The site on this target, a cyclophilin TM1367-like domain-containing protein from Hyphomicrobiales, posed a problem of mixed chemistry. Aromatic and aliphatic side chains lay among polar groups and charges of both signs, so a binder had to cover greasy surface while giving the polar atoms suitable partners.

Target sequence: MSTTVRITIGDTAIDAVCRDTPTARAVVEACPFTAEANVWGEEVFFSAPIDAGDEADQKQVVEPGEIAYWVQGGAIAIGFGPTPASTGDEIRLVAPTNIWADAVGDVRALKAAKAGDPVRVEAV

Starting antibody Fv: VH: QVQLVQSGAEVKKPGASVKVSCKASGYNILYSYINWVRQAPGQGLEWMGNIKPKKGETNYNEKFKNRVTMTRDTSTSTVYMELSSLRSEDTAVYYCAREQFLYFAYWGQGTLVTVSS VL: DIVMTQSPDSLAVSLGERATINCKSSQSLGYLDEGLYLLTWYQQKPGQPPKLLIYWAQLQRSGVPDRFSGSGSGTDFTLTISSLQAEDVAVYYCQNYNEDSFTFGGGTKVEIK

The predicted pose of the binder on its target:
């Protein structure tokens, strides 16, 4: 059974279909919650009030639409293009991350997000 | 908005203990480390350790690990730092700070602890 | 254990001139490929708690004036104030994160010449 989480950043909403992972379950359990957006190249990240450990299949270079969780930083991260850490067109996050959901639609919509934008995360 | 409010100044004698509180508001305190940093008069910043309130996990600077205890009361959104066996060199302002993304964006106002005989 | 060494201990700079503050670590701080570093800069004015300026060596906290910038890699990091303003008189601290621990540099006092 899959659950959809809606992540709204400023005026942009992204629906994310949760994977069957401990991180995804923790995010769903924490919903609804709010945060403040941070921008790092073509990536938006924000604090999540969850407690999850490193998963065996972490990724630092992600595919478009993969929604990540950075355990050490306590942050959900959504990369939609190159970051300051990237080589070429890769989407490279600051560290290896747990992938917990897959975006519905085009995450490039997050190009409109600005640092300081309100974030809301809610189960749909 | 995120706010960290600390307990008031303390005067202690050598050998005593002090317990400083830090009350957090404006965010869910369970999932962010609260760090304690001290600053002796005219000196630099010195990290003492941190606590993650949900399970009470702590990391202590080796310098203090035998004298410092960090605890929390989640029902009041408050963390505590207790320093025992106080000496005059422990005179300092003690700060709490919220750790986000491995840096400290929000700090308490500081608590002066004076240790004098 | 990582030692963070700041230089100079103090510096005096004329209004509108560039101030440069150095922070050197006892070992390489590389945490990720591409030299992304967990090094942070704080500003502290008398009687106040430190204020976050720069994180991950080079990123400005929201609301920090553009004249503040961070750079560096490996063991050598720099905070630059491109055009010193009166309100920039403060002590500046670098900070590193490594293996569940934080370490501050000794601080650099910036004054108006």
């Amino acid at each position: 059974m899959s659950t959809t989480v809606r992540i709204t950043i400023g005026d942009t909403a992204i629906d994310a279909v949760c994977r069957d992972t401990p991180t995804a379950r923790a995010v769903v359990e924490a919903c609804p919650f709010t945060a403040e957006a941070n921008v790092w190249g073509e990536e938006v990240f924000f604090s999540a009030p969850i407690d999850a450990g490193d998963e065996a299949d972490q990724k630092q270079v992600v595919e478009p639409g993969e929604i990540a969780y950075w355990v050490q930083g306590g942050a959900i991260a959504i990369g939609f293009g190159p970051t300051p850490a990237s080589t070429g067109d890769e989407i490279r996050l600051v560290a290896p991350t747990n992938i917990w959901a897959d975006a519905v639609g085009d995450v490039r919509a997050l190009k409109a997000a600005k640092a300081g934008d309100p974030v809301r995360v809610e189960a749909v | 908005q995120v706010q960290l409010v600390q307990s008031g100044a303390e005067v202690k004698k050598p050998g005593a203990s002090v317990k400083v509180s830090c009350k957090a508001s404006g965010y869910n305190i369970l999932y962010s480390y609260i760090n304690w940093v001290r600053q002796a008069p005219g000196q630099g910043l010195e990290w003492m350790g941190n606590i993650k309130p949900k399970k009470g996990e702590t990391n202590y600077n080796e310098k203090f690990k035998n004298r410092v205890t960090m605890t929390r009361d989640t029902s009041t959104s408050t963390v505590y730092m207790e320093l025992s066996s106080l000496r005059s060199e422990d005179t300092a302002v003690y700060y709490c700070a919220r750790e986000q993304f491995l840096y400290f964006a929000y700090w308490g106002q500081g608590t002066l602890v004076t240790v004098s005989s | 254990d990582i030692v963070m060494t700041q230089s100079p201990d103090s510096l005096a700079v004329s209004l509108g001139e560039r101030a440069t503050i150095n922070c050197k670590s006892s070992q390489s701080l590389g945490y990720l490929d591409e030299g992304l570093y967990l090094l942070t800069w704080y500003q502290q004015k008398p009687g106040q708690p430190p204020k976050l300026l720069i994180y991950w060596a080079q990123l400005q906290r929201s609301g920090v004036p553009d004249r503040f910038s961070g750079s560096g890699s490996g063991t050598d990091f720099t905070l630059t104030i491109s055009s010193l303003q009166a309100e920039d008189v403060a002590v500046y601290y670098c900070q590193n994160y490594n293996e569940d621990s934080f370490t501050f540099g000794g601080g650099t006092k910036v004054e108006i010449k």

H: and L: mark the antibody's heavy and light chains, and residues without a prefix belong to the target. Numbering runs sequentially along each chain. All structures and effects on binding described here were computed, and none has been tested by experiment.

At the start, the heavy chain reached the target's strands around F45 and W70 and the loop from P49 to D51. The light chain covered W40, V94 and A95, and L:D33 formed a salt bridge with R92.

## Variant 1: H:Y31 and L:L32

H:Y31->N in CDR-H1 was paired with L:L32->I in CDR-L1. The tyrosine had rested against P49, I50 and D51, and the leucine against A95. Predicted affinity fell sharply. The complex could not be modelled reliably, so no new contacts could be read. Losing a broad ring over the target loop may have mattered, but the swaps were not separated.

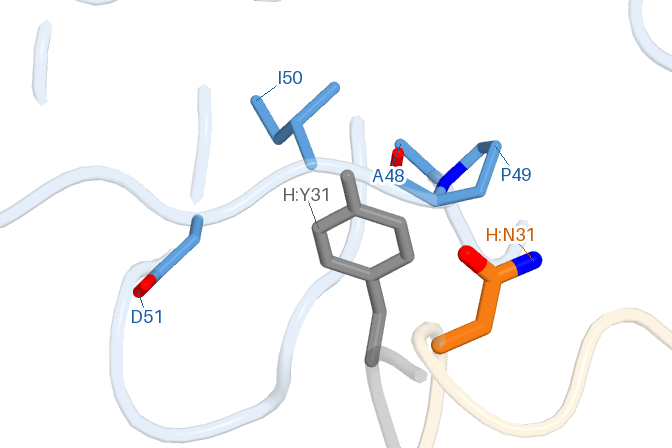
H:Y31->N overlaid on the earlier pose near A48, P49, I50 and D51, with the old side chain gray, the new one orange and target residues blue. In every panel, a dashed line is a polar contact in that particular model; the text counts only contacts that most of the models share.

## Variant 2: L:L32 and L:D100

L:L32->I returned with L:D100->N in CDR-L3. The leucine had touched A95, while the aspartate had no lasting partner. Predicted binding was essentially unchanged. The isoleucine reached A95 and P96, the asparagine grazed Q72, and L:L36 lost contact with W40. Since isoleucine was tolerated here, H:Y31->N became the likelier cause of the previous drop.

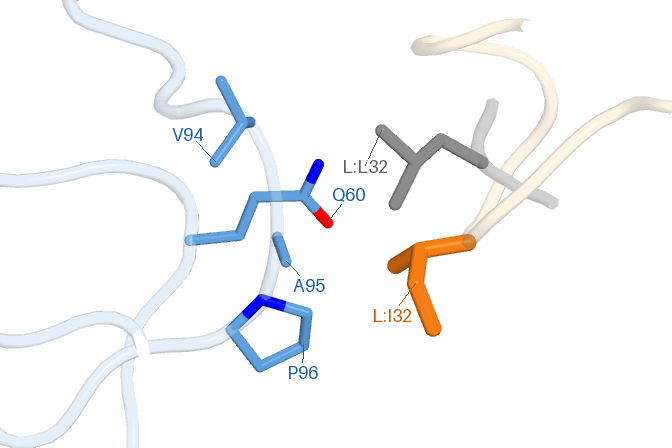
L:L32->I beside Q60, V94, A95 and P96.

## Variant 3: L:L32

L:L32->Y alone replaced the leucine at A95 with an aromatic residue. The modelled interface improved greatly, making this the best design so far. The tyrosine lay against A95 and P96, while neighbouring L:Y31 gained a hydrogen bond to W70 and contact with A95. Isoleucine had also reached P96 without benefit, so the gain probably came from the flat ring's fit against proline and the better seating of L:Y31.

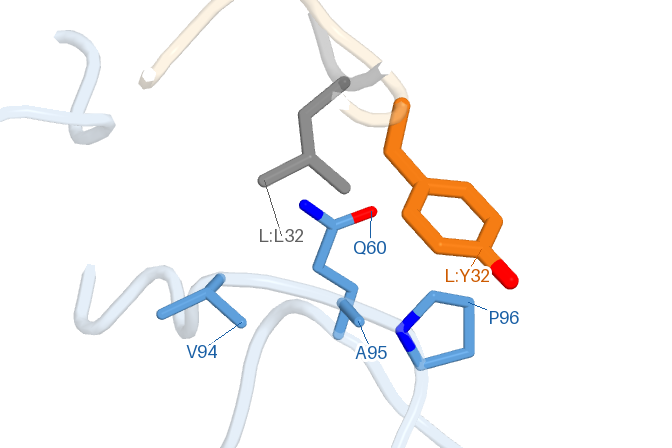
L:L32->Y beside Q60, V94, A95 and P96.

## Variant 4: H:Y31

With L:Y32 retained, H:Y31->F removed the hydroxyl from the ring covering P49, I50 and D51. Predicted affinity held level, and the swap was not kept. Phenylalanine touched the same residues, suggesting that the hydroxyl added little.

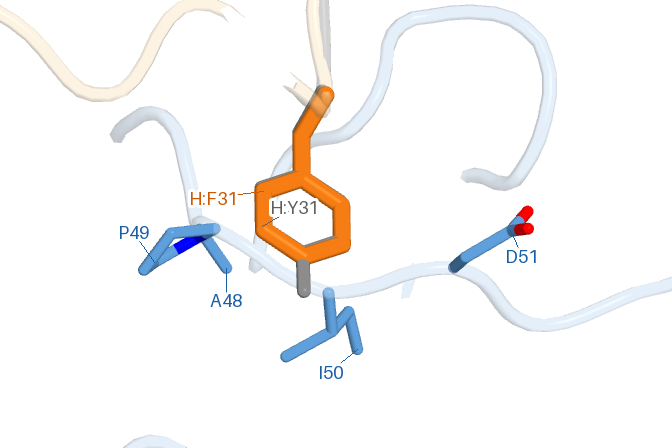
H:Y31->F beside A48, P49, I50 and D51.

## Variant 5: L:Y31 and L:Y32

L:Y31->L and L:Y32->W altered adjacent CDR-L1 rings. L:Y31 had hydrogen-bonded to W70 and Q72 and nestled against them, V94 and A95, while L:Y32 had covered A95 and P96. This was a much poorer predicted binder. The leucine held no stable contact. The tryptophan kept A95 and P96, spread onto W70 and Q72, and made a backbone-mediated hydrogen bond with Q60, while L:L36 traded W40 for W70. These additions apparently could not replace L:Y31, although either swap could have done harm.

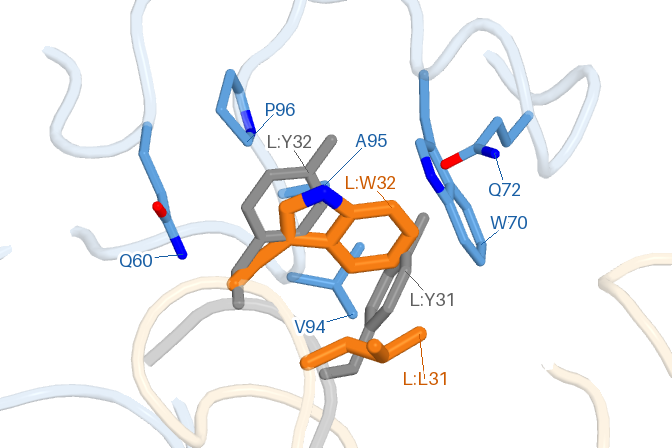
L:Y31->L and L:Y32->W among Q60, W70, Q72, V94, A95 and P96.

## Variant 6: L:Y31

L:Y31->G removed the side chain that had engaged W70, Q72, V94 and A95. Predicted binding was far weaker. Glycine made no persistent contact, and this lone swap pointed to the tyrosine as an anchor, though a more flexible loop may also have contributed.

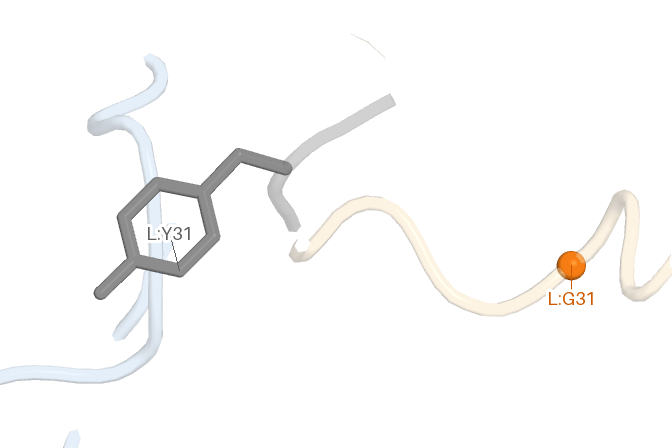
L:Y31->G, with the old binder overlaid on the new pose and no target residue near enough to draw.

## Variant 7: H:K55 and H:F104

H:K55->R in CDR-H2 came with H:F104->L in CDR-H3. The lysine had only brushed D51, and the phenylalanine had not engaged the target. Predicted affinity rose, and both swaps entered the best design so far. The arginine formed a salt bridge with D51, while the leucine stayed out of contact. Arginine's long reach and forked guanidinium suit a carboxylate, a plausible explanation, although an indirect effect of H:L104 could not be excluded.

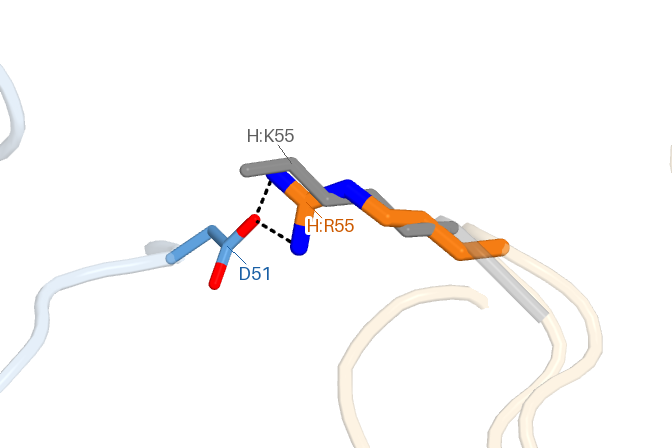
H:K55->R beside D51.

## Variant 8: H:Y31 and L:D100

On this new background, H:Y31->F was combined with L:D100->N. The tyrosine had covered P49, I50 and D51, and the aspartate had lacked a regular partner. The modelled interface neither improved nor deteriorated, and neither swap was kept. Phenylalanine preserved the packing and asparagine remained unengaged, so the hydroxyl and the charge both seemed dispensable.

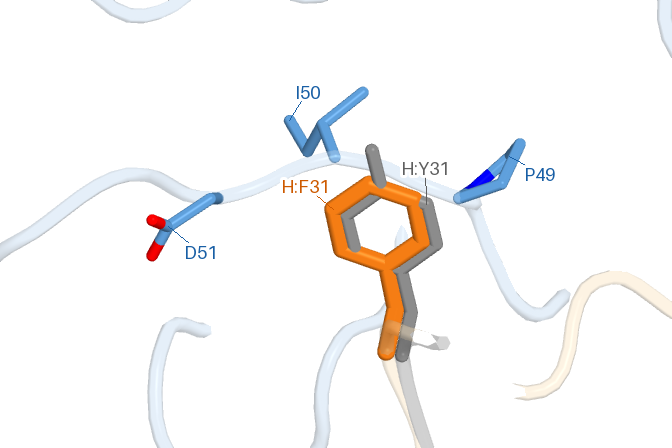
H:Y31->F against P49, I50 and D51.

## Variant 9: H:Y31 and L:N98

H:Y31->F, at the same target loop, was next joined by L:N98->H at a CDR-L3 position without lasting contact. Predicted binding stayed about the same, leaving the best design so far in place. The ring again covered P49, I50 and D51, and the histidine found no partner, which probably explained the lack of effect.

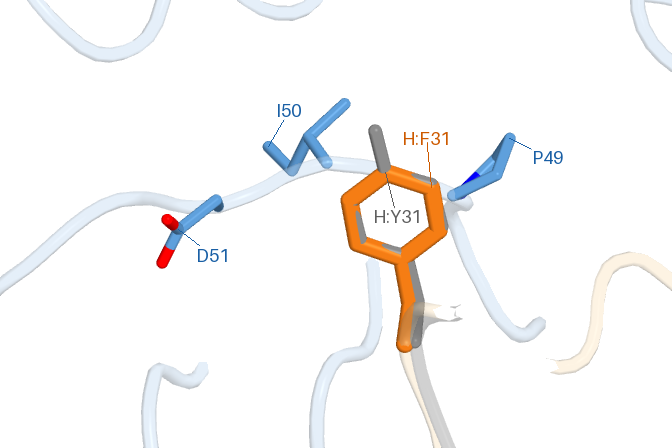
H:Y31->F next to P49, I50 and D51.

## Variant 10: H:F101 and L:Y55

H:F101->N changed the CDR-H3 ring seated on F45, F46, S47, W70 and A75, and L:Y55->A shortened a framework residue with no consistent target contact. The pair was expected to reduce affinity. Of the ring's partners, asparagine kept only F45, though it hydrogen-bonded to the G73 backbone, and H:Y106 gained a hydrogen bond to E36. These bonds probably repaid too little of the lost hydrophobic packing, but the framework swap may have shared the blame.

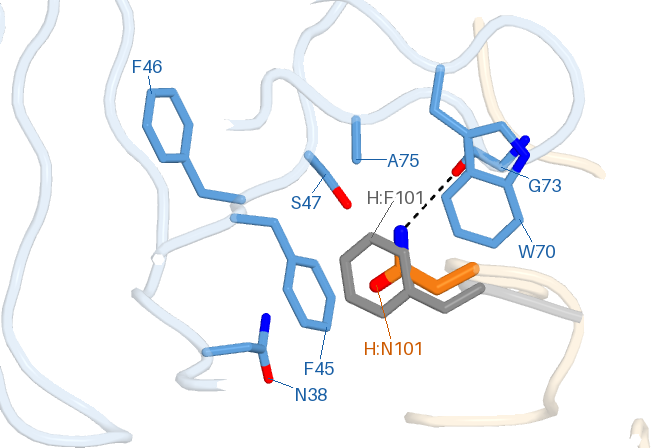
H:F101->N among N38, F45, F46, S47, W70, G73 and A75.

## Variant 11: H:R98 and H:Y106

H:R98->S and H:Y106->Q both lay in CDR-H3, where the arginine had skimmed S47 and the tyrosine had no settled contact. Predicted affinity hardly moved, and the variant was set aside. Neither new residue engaged the target. H:F101 gained N38, while the H:K54 salt bridge to D51 and the H:Q100 hydrogen bond to S47 disappeared. Those polar links may have been of modest value.

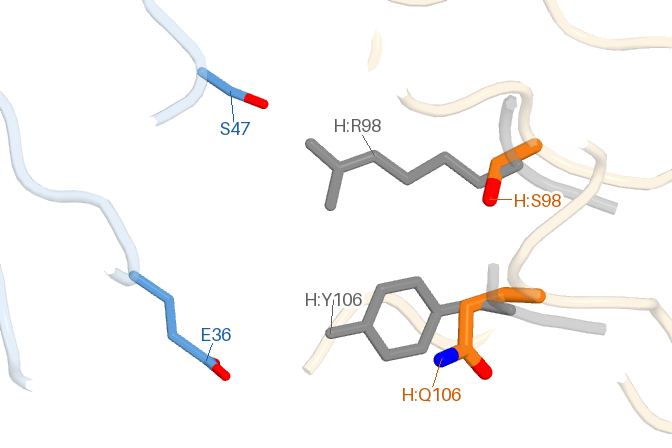
H:R98->S and H:Y106->Q with E36 and S47.

## Variant 12: H:Y106 and L:G35

H:Y106->K changed that unengaged tyrosine, and L:G35->I enlarged a CDR-L1 glycine that had lightly touched W40, P84 and A85. The result was a comparable predicted binder and was not adopted. Isoleucine settled against W40 and A85, lysine found no partner, and H:K54 lost its salt bridge. Gains and losses may have cancelled.

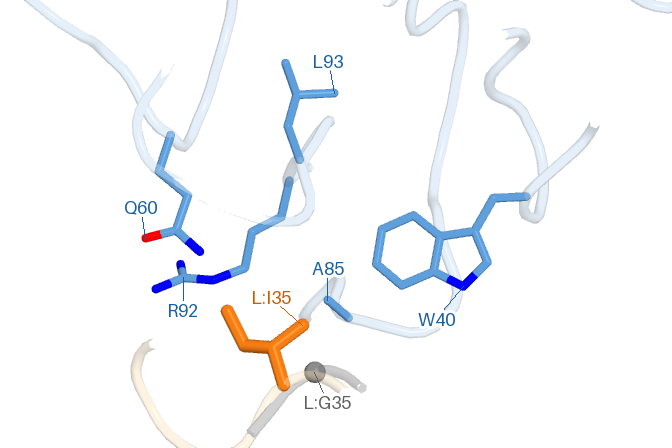
L:G35->I near W40, Q60, A85, R92 and L93.

## Variant 13: L:Y31

L:Y31->W put a larger ring in place of the tyrosine that had hydrogen-bonded to W70 and Q72 and also touched V94 and A95. The modelled interface deteriorated severely. Tryptophan leaned on Q72 and V94 and hydrogen-bonded to the V94 backbone, but lost W70, A95 and the bond to Q72. Together with the leucine and glycine results, this suggested a need for tyrosine's particular shape and hydroxyl.

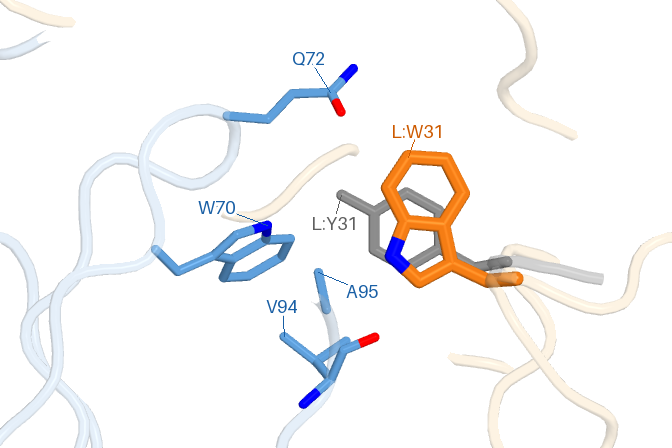
L:Y31->W beside W70, Q72, V94 and A95.

## Variant 14: H:F101 and L:Y55

H:F101->Q replaced the ring on F45, F46, S47, W70 and A75, while L:Y55->E added charge at the non-contacting framework position. Predicted binding was weaker. Glutamine retained much of the packing and hydrogen-bonded to S47 and the G73 backbone. Elsewhere, H:N28 reached P49, H:Y106 bonded to E36 and L:L36 met A85, but L:W56 lost W40 and F45, and L:Y97 lost its bond to Q72. An amide again seemed a poor substitute for the ring, though changing L:Y55 could have unsettled adjacent L:W56.

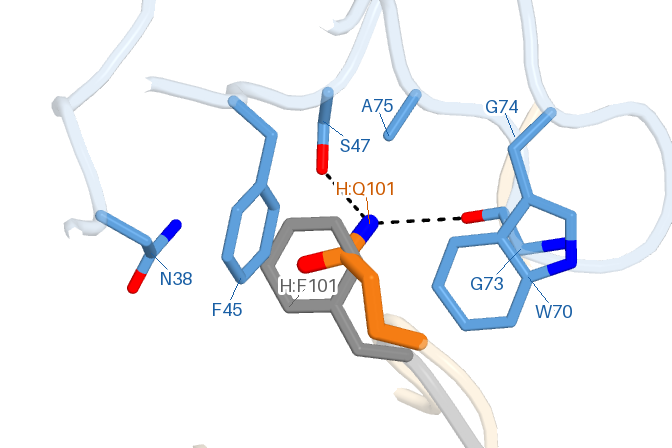
H:F101->Q among N38, F45, S47, W70, G73, G74 and A75.

## Variant 15: H:Y31 and H:R98

H:Y31->W enlarged the ring over P49, I50 and D51, and H:R98->A trimmed the arginine that had grazed S47. No clear change in affinity was expected, and neither swap was kept. Tryptophan covered the same residues, and alanine made no contact. H:R55 added packing on D51 and H:F101 reached N38, while H:K54 lost its salt bridge. This loop appeared to accept rings of different sizes.

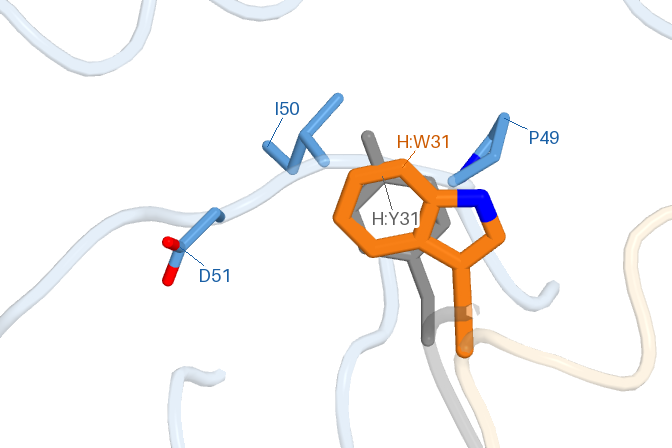
H:Y31->W against P49, I50 and D51.

## What the predictions favor

The best design overall was variant 7, carrying L:L32->Y, H:K55->R and H:F104->L. Its interface was modelled with confidence, and its predicted binding was far stronger than that of the starting antibody.

Final design: VH: QVQLVQSGAEVKKPGASVKVSCKASGYNILYSYINWVRQAPGQGLEWMGNIKPKRGETNYNEKFKNRVTMTRDTSTSTVYMELSSLRSEDTAVYYCAREQFLYLAYWGQGTLVTVSS VL: DIVMTQSPDSLAVSLGERATINCKSSQSLGYYDEGLYLLTWYQQKPGQPPKLLIYWAQLQRSGVPDRFSGSGSGTDFTLTISSLQAEDVAVYYCQNYNEDSFTFGGGTKVEIK

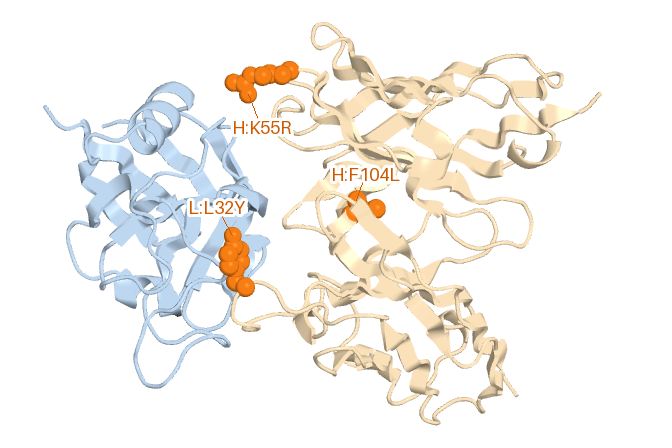
The whole final complex, with the target pale blue, the binder pale orange and side chains that differ from the start as orange spheres.

The predictions most clearly favored adjacent tyrosines in CDR-L1: L:Y31 hydrogen-bonding to W70 and Q72, and L:Y32 lying over A95 and P96. They also supported phenylalanine at H:101 on the aromatic strand surface, and any of tyrosine, phenylalanine or tryptophan at H:31. Positive charge suited D51, with arginine at H:55 the likely preference, although it was never tried alone. The hydrophobic H:L102, L:L36 and L:W56 and the L:D33 salt bridge to R92 persisted but were never varied.

The models argued most firmly against replacing L:Y31, even with a larger ring. On the evidence of paired swaps, they also discouraged asparagine at H:31 and amides at H:101 combined with the loss of L:Y55. Extra contacts alone did not ensure better predicted binding, and this target appeared to want well-fitted rings whose polar groups, where buried, met a partner.